Substitutions in a minibinder designed against ribonuclease VapC

The target was ribonuclease VapC from a Candidatus Saccharibacteria bacterium.

Target sequence: MMLLDTNAYTAIMLNKPQVVELIKSAHEIMLPIPVIAELKQGFILGSQLQRNEQYFADFLSQQHVIIANPVLETARISADISSYCRKRGRVLSHNDLWIAALAIEHDTRLVTYDRDFMALSDRLGDKLVLLDD

Starting binder sequence: MTYAELYFEAFQLMVKTDESFRAGDFEESAKALEKVKELAEKYPEVEPLKITFEKAKKRLEELMQ

All structures and effects on binding were computed predictions, not measurements.

After substitution of Arg59 to Gln, the binder was predicted to hold the target far more loosely than the starting design, which served as the reference. In helix 3, Arg59 had rested against target Gln54 and formed a salt bridge with target Asp58. The variant could not be placed reliably on the target, but a neutral amide cannot make that salt bridge, which suggested that the charge mattered.

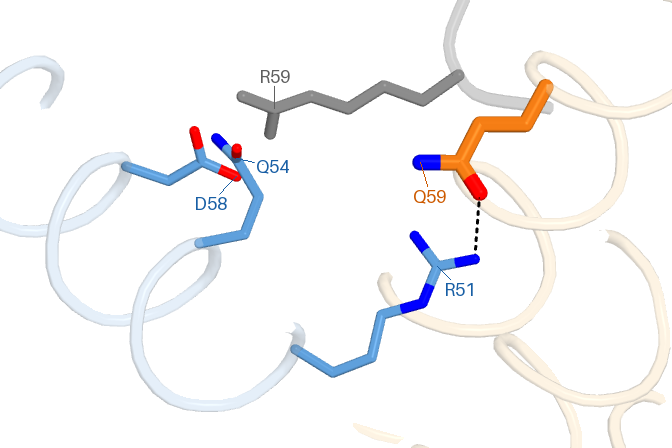
Binder Arg59 to Gln beside target Arg51, Gln54 and Asp58, with the old side chain in gray, the new one in orange and target residues in blue. The close-ups each come from a single predicted structure, whose polar contacts are dashed; the description keeps to bonds found in a majority of the models.

With Arg22 changed to Lys, the binder was expected to bind far worse. Arg22, in helix 1, had lain against target Arg51 despite their like charges. No dependable complex emerged for the variant. Flat guanidinium groups can stack, so lysine may have kept the repulsion while losing the packing.

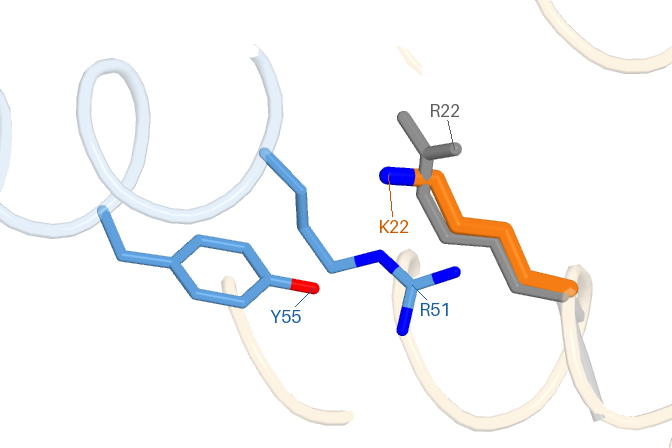
Binder Arg22 to Lys, overlaid on the reference pose, near target Arg51 and Tyr55.

The variant combining Phe8 to Val, Phe11 to Tyr and Arg59 to Thr lost much of its predicted affinity. Binder Phe8 had contacted target Ile12, Val20 and Ile23, while binder Phe11 had sat among target Met13, Asp58, Phe59 and Gln62. The substitutions shrank one hydrophobic side chain, added a hydroxyl to another and removed a charged partner of target Asp58. The binding mode was uncertain, and their effects could not be separated.

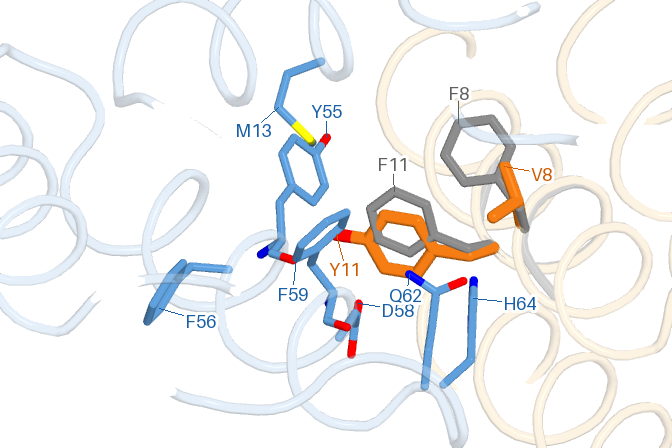
Binder Phe8 to Val and Phe11 to Tyr, overlaid on the reference pose, near target Met13, Asp58, Phe59 and Gln62.

After Asp18 to Gln, the modelled binder held the target far more tightly, and this variant became the reference. Binder Asp18 had hydrogen-bonded to target Tyr55 and lain against it. Gln18 kept the packing, while binder Arg22 now made a hydrogen bond to that tyrosine. The gain may have reflected this rearrangement, or the lower cost of partly burying a neutral amide in place of a carboxylate.

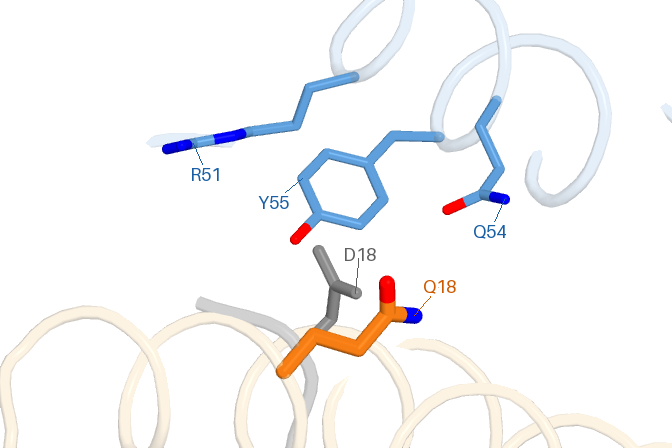
Binder Asp18 to Gln with target Arg51, Gln54 and Tyr55.

With Ala4 changed to Gly, predicted binding was worse. Binder Ala4 had fitted against target His27 and His64, whereas glycine only grazed target Ala26 and His64. The backbone hydrogen bond between binder Phe8 and target Gln62 disappeared, although binder Lys55 gained a hydrogen bond to target Ser61. Removing the methyl group probably cost both packing and helix stability.

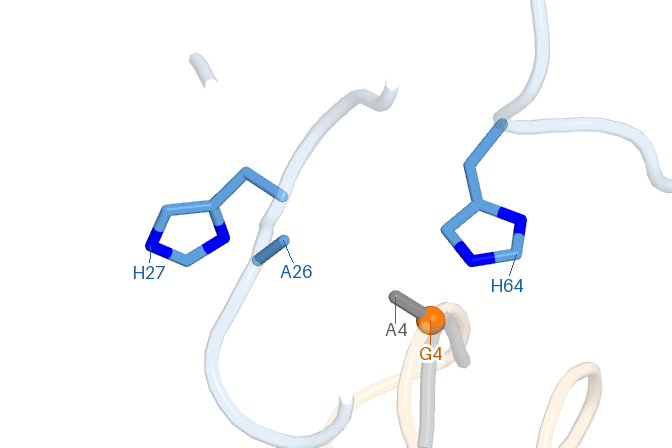
Binder Ala4 to Gly with target Ala26, His27 and His64.

The variant pairing Phe8 to Leu with Gln12 to Leu gained predicted affinity and became the reference. Binder Leu8 still met target Ile23 and Lys24, but gave up contact with target Ile12 and the backbone hydrogen bond to target Gln62. Binder position 12 exchanged a hydrogen bond to target Asn15 for packing against target Val20, and binder Lys55 gained a hydrogen bond to target Ser61. Two leucines a helical turn apart may have suited this hydrophobic patch, though neither was tested alone.

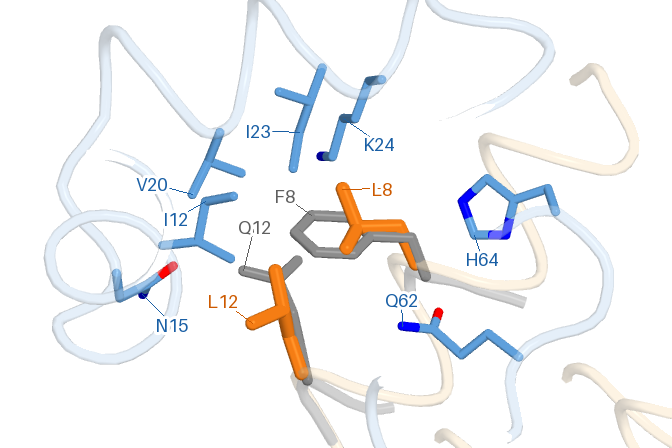
Binder Phe8 to Leu and Gln12 to Leu with target Ile12, Asn15, Val20, Ile23 and Lys24.

After Met14 to Ala, the computed hold on the target was far looser than that of the reference. Binder Met14 had leaned on target Asp58. The variant had no well-defined position in the complex, but alanine was presumably too short to fill the space that methionine had occupied.

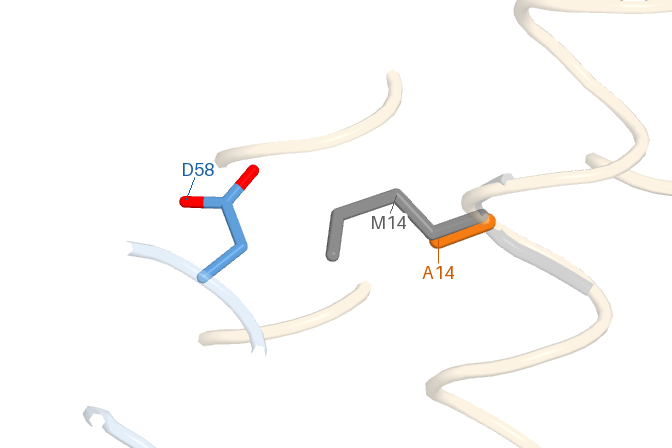
Binder Met14 to Ala, overlaid on the reference pose, beside target Asp58.

With Leu8 changed to Glu, the binder was predicted to bind far worse. Leu8 had nestled against target Ile23 and Lys24, and no trustworthy arrangement was found for its replacement. The cost of putting a carboxylate on a hydrophobic surface probably outweighed any attraction to the target lysine.

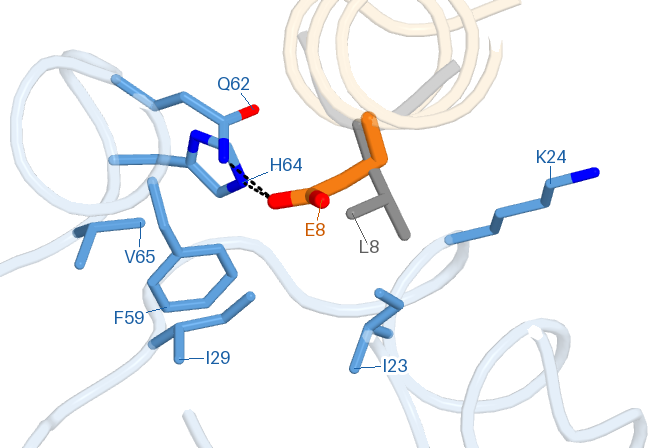
Binder Leu8 to Glu with target Ile23, Lys24, Ile29 and Phe59.

The variant carrying Leu8 to Gln and Lys55 to His showed a large loss of predicted affinity. Binder Lys55 had formed a salt bridge with target Asp58 and a hydrogen bond with target Ser61, which a shorter, mostly neutral histidine would struggle to maintain. Glutamine meanwhile put a polar group at the position facing target Ile23. Either could have been responsible, and the modelled complex was too uncertain to interpret.

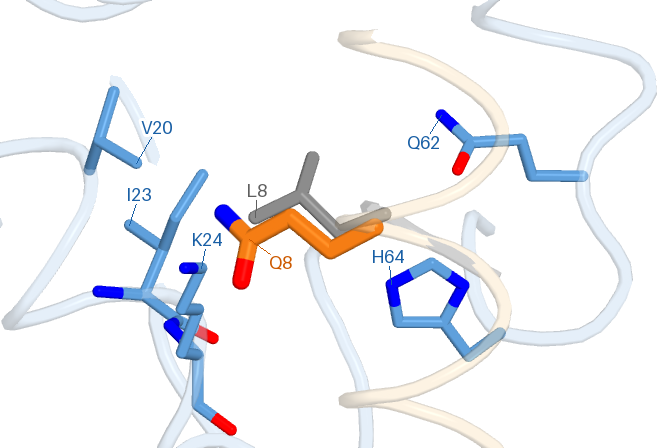
Binder Leu8 to Gln, overlaid on the reference pose, near target Val20, Ile23 and Lys24.

After Arg22 to Lys was made in the current reference, the binder was again predicted to hold on far more loosely. Binder Arg22 had packed against target Arg51 and hydrogen-bonded to target Tyr55, but lysine scarcely reached either. Binder Gln18 left target Tyr55 to bond with target Gln54, binder Lys55 lost its bond to target Ser61, and binder Leu8 gained a backbone hydrogen bond to target Gln62. Positive charge alone was evidently insufficient at position 22.

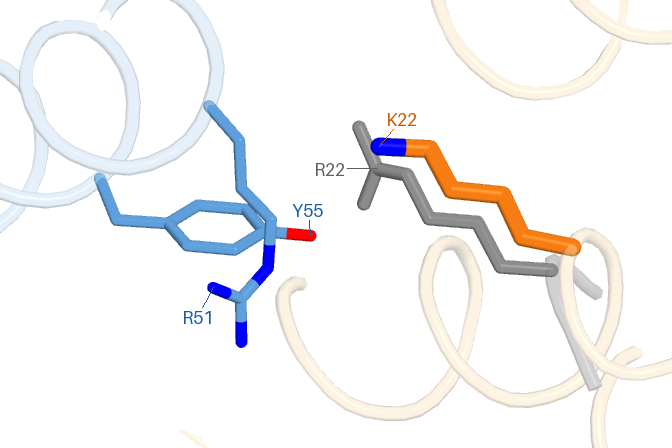
Binder Arg22 to Lys with target Arg51 and Tyr55.

With Leu8 to Phe, Glu9 to Ile and Glu19 to Asp in place, computed binding was far worse. Binder Phe8 contacted target Ile23, Ile29, Phe59 and His64, and binder Asp19 preserved the salt bridge to target Arg51 and the hydrogen bond and packing with target Tyr55. However, the salt bridge from binder Glu9 to target Lys24 was gone, and binder Tyr7 and Pro48 lost contact with target Gln63. These losses offered a possible explanation, but no single substitution could be blamed.

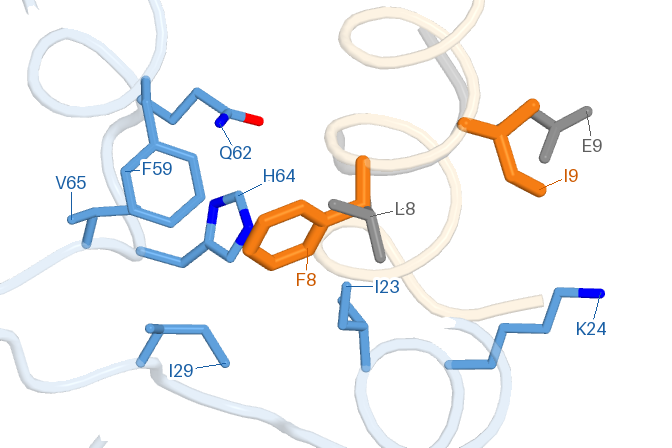
Binder Leu8 to Phe and Glu9 to Ile with target Ile23, Lys24, Ile29, Phe59 and His64.

The Glu5 to Asp variant lost predicted affinity. Both side chains touched target Lys24, while elsewhere binder Thr2 gained contact with target His27 and binder Lys55 lost its bond to target Ser61. The contacts did not clearly explain the result, though aspartate's lower helix propensity may have contributed.

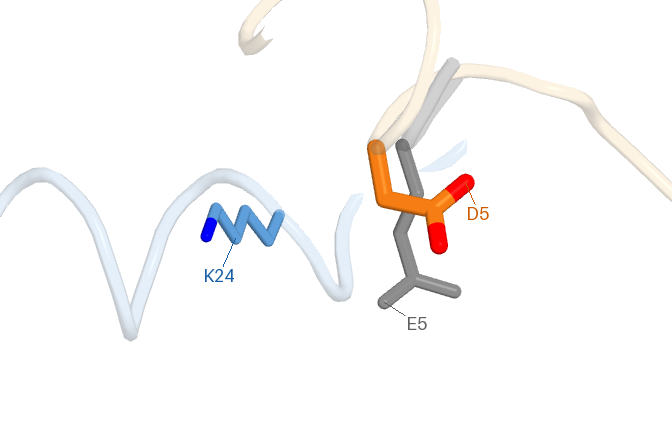
Binder Glu5 to Asp beside target Lys24.

After Tyr7 to Glu, Arg22 to Tyr and Pro48 to Ser, the binder was predicted to hold the target more tightly, and all three substitutions entered the reference. Binder Tyr7 had rested on target Gln63 and His64, whereas Glu7 lay against target Gln62 and hydrogen-bonded to the backbone of target Gln63. Binder Tyr22 lost the hydrogen bond to target Tyr55 but kept the packing on target Arg51, plausibly offering a flat surface without charge repulsion. Binder Ser48 gave up proline's contact with target Gln63. Elsewhere, binder Leu8 and Gln18 gained hydrogen bonds to target Gln62 and Gln54, respectively, and binder Lys55 lost its bond to target Ser61. The improvement could be assigned only to the combination.

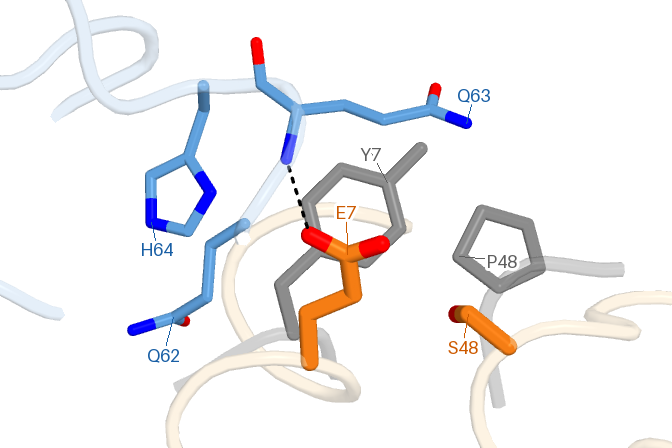
Binder Tyr7 to Glu and Pro48 to Ser with target Gln62, Gln63 and His64.

The variant with Glu7 to Tyr, Glu9 to Asp and Lys35 to Gln kept about the same predicted affinity and was not carried forward. Binder Tyr7 hydrogen-bonded to target Gln63 and packed against it and target His64. Binder Asp9 retained the salt bridge with target Lys24, and position 35, in binder helix 2, made no lasting target contact in either form. This suggested that glutamate was not essential at position 7 or 9.

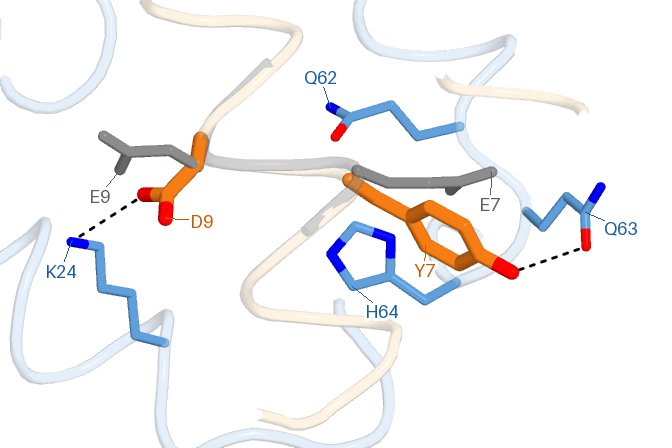
Binder Glu7 to Tyr and Glu9 to Asp with target Lys24, Gln62, Gln63 and His64.

With Ala4 to Val and Gln18 to Arg in place, the binder was expected to bind worse. Binder Val4 reached target His27 as well as His64, and binder Arg18 kept the contacts with target Gln54 and Tyr55 while adding packing on the former. The backbone hydrogen bond between binder Leu8 and target Gln62 was lost. Valine's poorer fit to a helix, or a new positive charge near target Arg51, may have offset the added contacts.

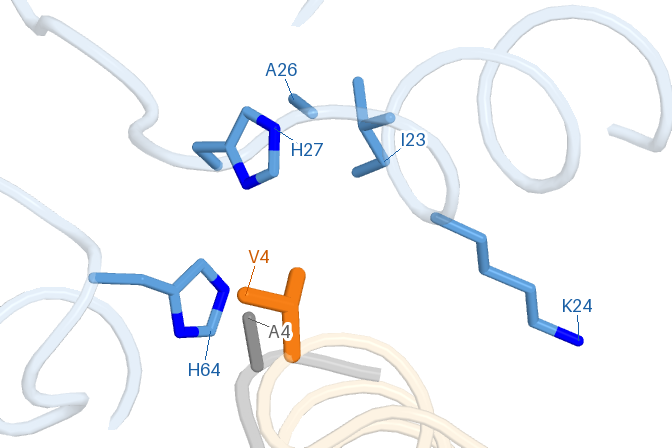
Binder Ala4 to Val with target Ala26, His27 and His64.

After Val15 to Pro, the modelled binder held the target far more loosely. Binder Val15 had touched both target Met13 and Tyr55, and proline kept only the tyrosine contact. Proline also lacks the backbone amide hydrogen needed within a helix, so it probably disturbed the middle of the main binding helix.

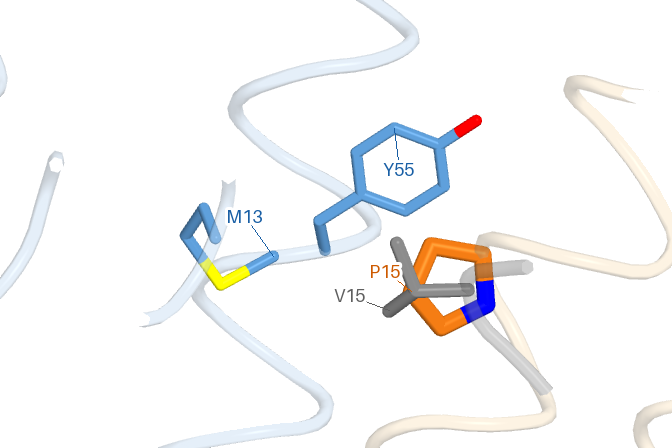
Binder Val15 to Pro with target Met13 and Tyr55.

With Glu7 to Tyr, Lys35 to Gln and Val36 to Ile in place, predicted binding was about the same, and the reference was retained. Binder Tyr7 again replaced glutamate's contacts with a hydrogen bond to target Gln63 and packing on target Gln63 and His64, apparently an even exchange. Binder positions 35 and 36 did not steadily engage the target before or after.

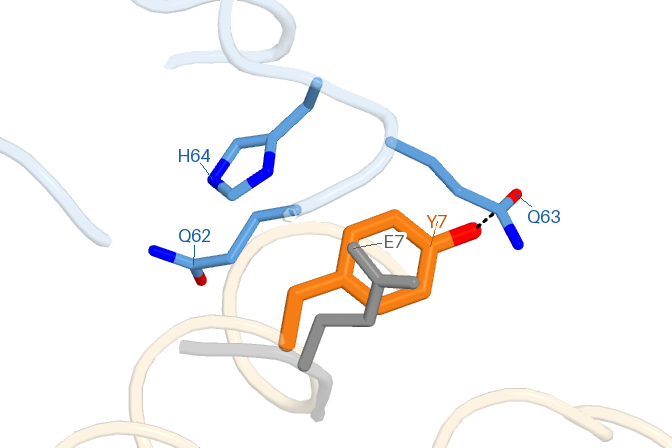
Binder Glu7 to Tyr with target Gln62, Gln63 and His64.

The variant combining Glu7 to Thr and Val15 to Phe fell sharply in predicted affinity. Binder Thr7 touched target Gln62 and His64 but lacked the hydrogen bond to the backbone of target Gln63. Binder Phe15 met target Met13 and Tyr55, as valine had. The missing bond or crowding by the larger ring could have caused the loss, but the contacts did not settle which.

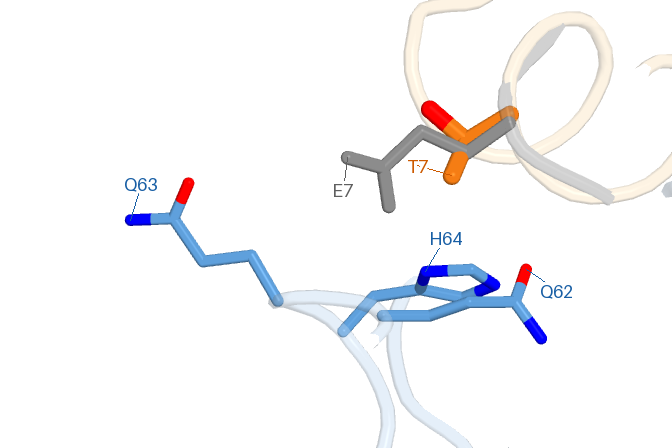
Binder Glu7 to Thr with target Gln62, Gln63 and His64.

The best design overall carried Tyr7 to Glu, Phe8 to Leu, Gln12 to Leu, Asp18 to Gln, Arg22 to Tyr and Pro48 to Ser. It was predicted to bind far better than the starting design, and its interface was modelled with confidence.

Final binder sequence: MTYAELELEAFLLMVKTQESFYAGDFEESAKALEKVKELAEKYPEVESLKITFEKAKKRLEELMQ

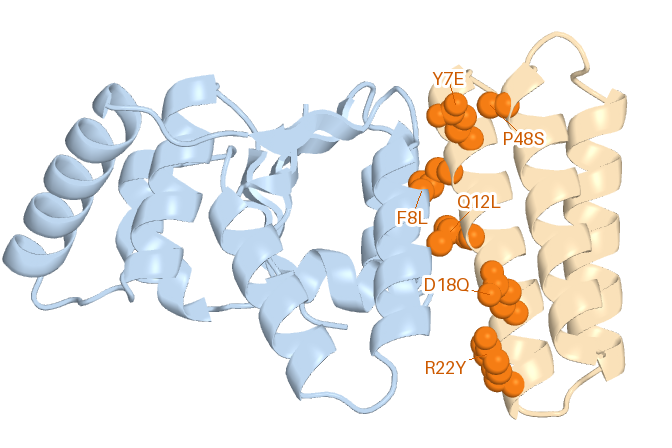
The whole final complex, with the target in pale blue, the binder in pale orange and side chains that differ from the start as orange spheres.

The predictions favored a binder whose helix 1 presented a hydrophobic stripe to the target. Binder Leu8 and Leu12 covered target Val20, Ile23 and Lys24, while binder Phe11, Met14 and Val15 covered the surface around target Met13, Tyr55, Asp58 and Phe59. At one end, the favored binder residues were a small Ala4 against target His64, Glu5 and an acidic residue at position 9 beside target Lys24, and either Glu or Tyr at position 7 near target Gln63. At the other, they were a neutral Gln18, an acidic Glu19 and a flat side chain such as Tyr22 around target Arg51, Gln54 and Tyr55. From helix 3, binder Lys55 and Arg59 supplied positive charge to target Asp58.

The predictions disfavored glycine at binder position 4, aspartate at 5, glutamate at 8, truncation to alanine at 14, proline at 15, lysine at 22 and loss of the charge at 59. Evidence against glutamine at 8, loss of the acid at 9, a bulky ring at 15, arginine at 18 and histidine at 55 came only from combined substitutions and was less certain.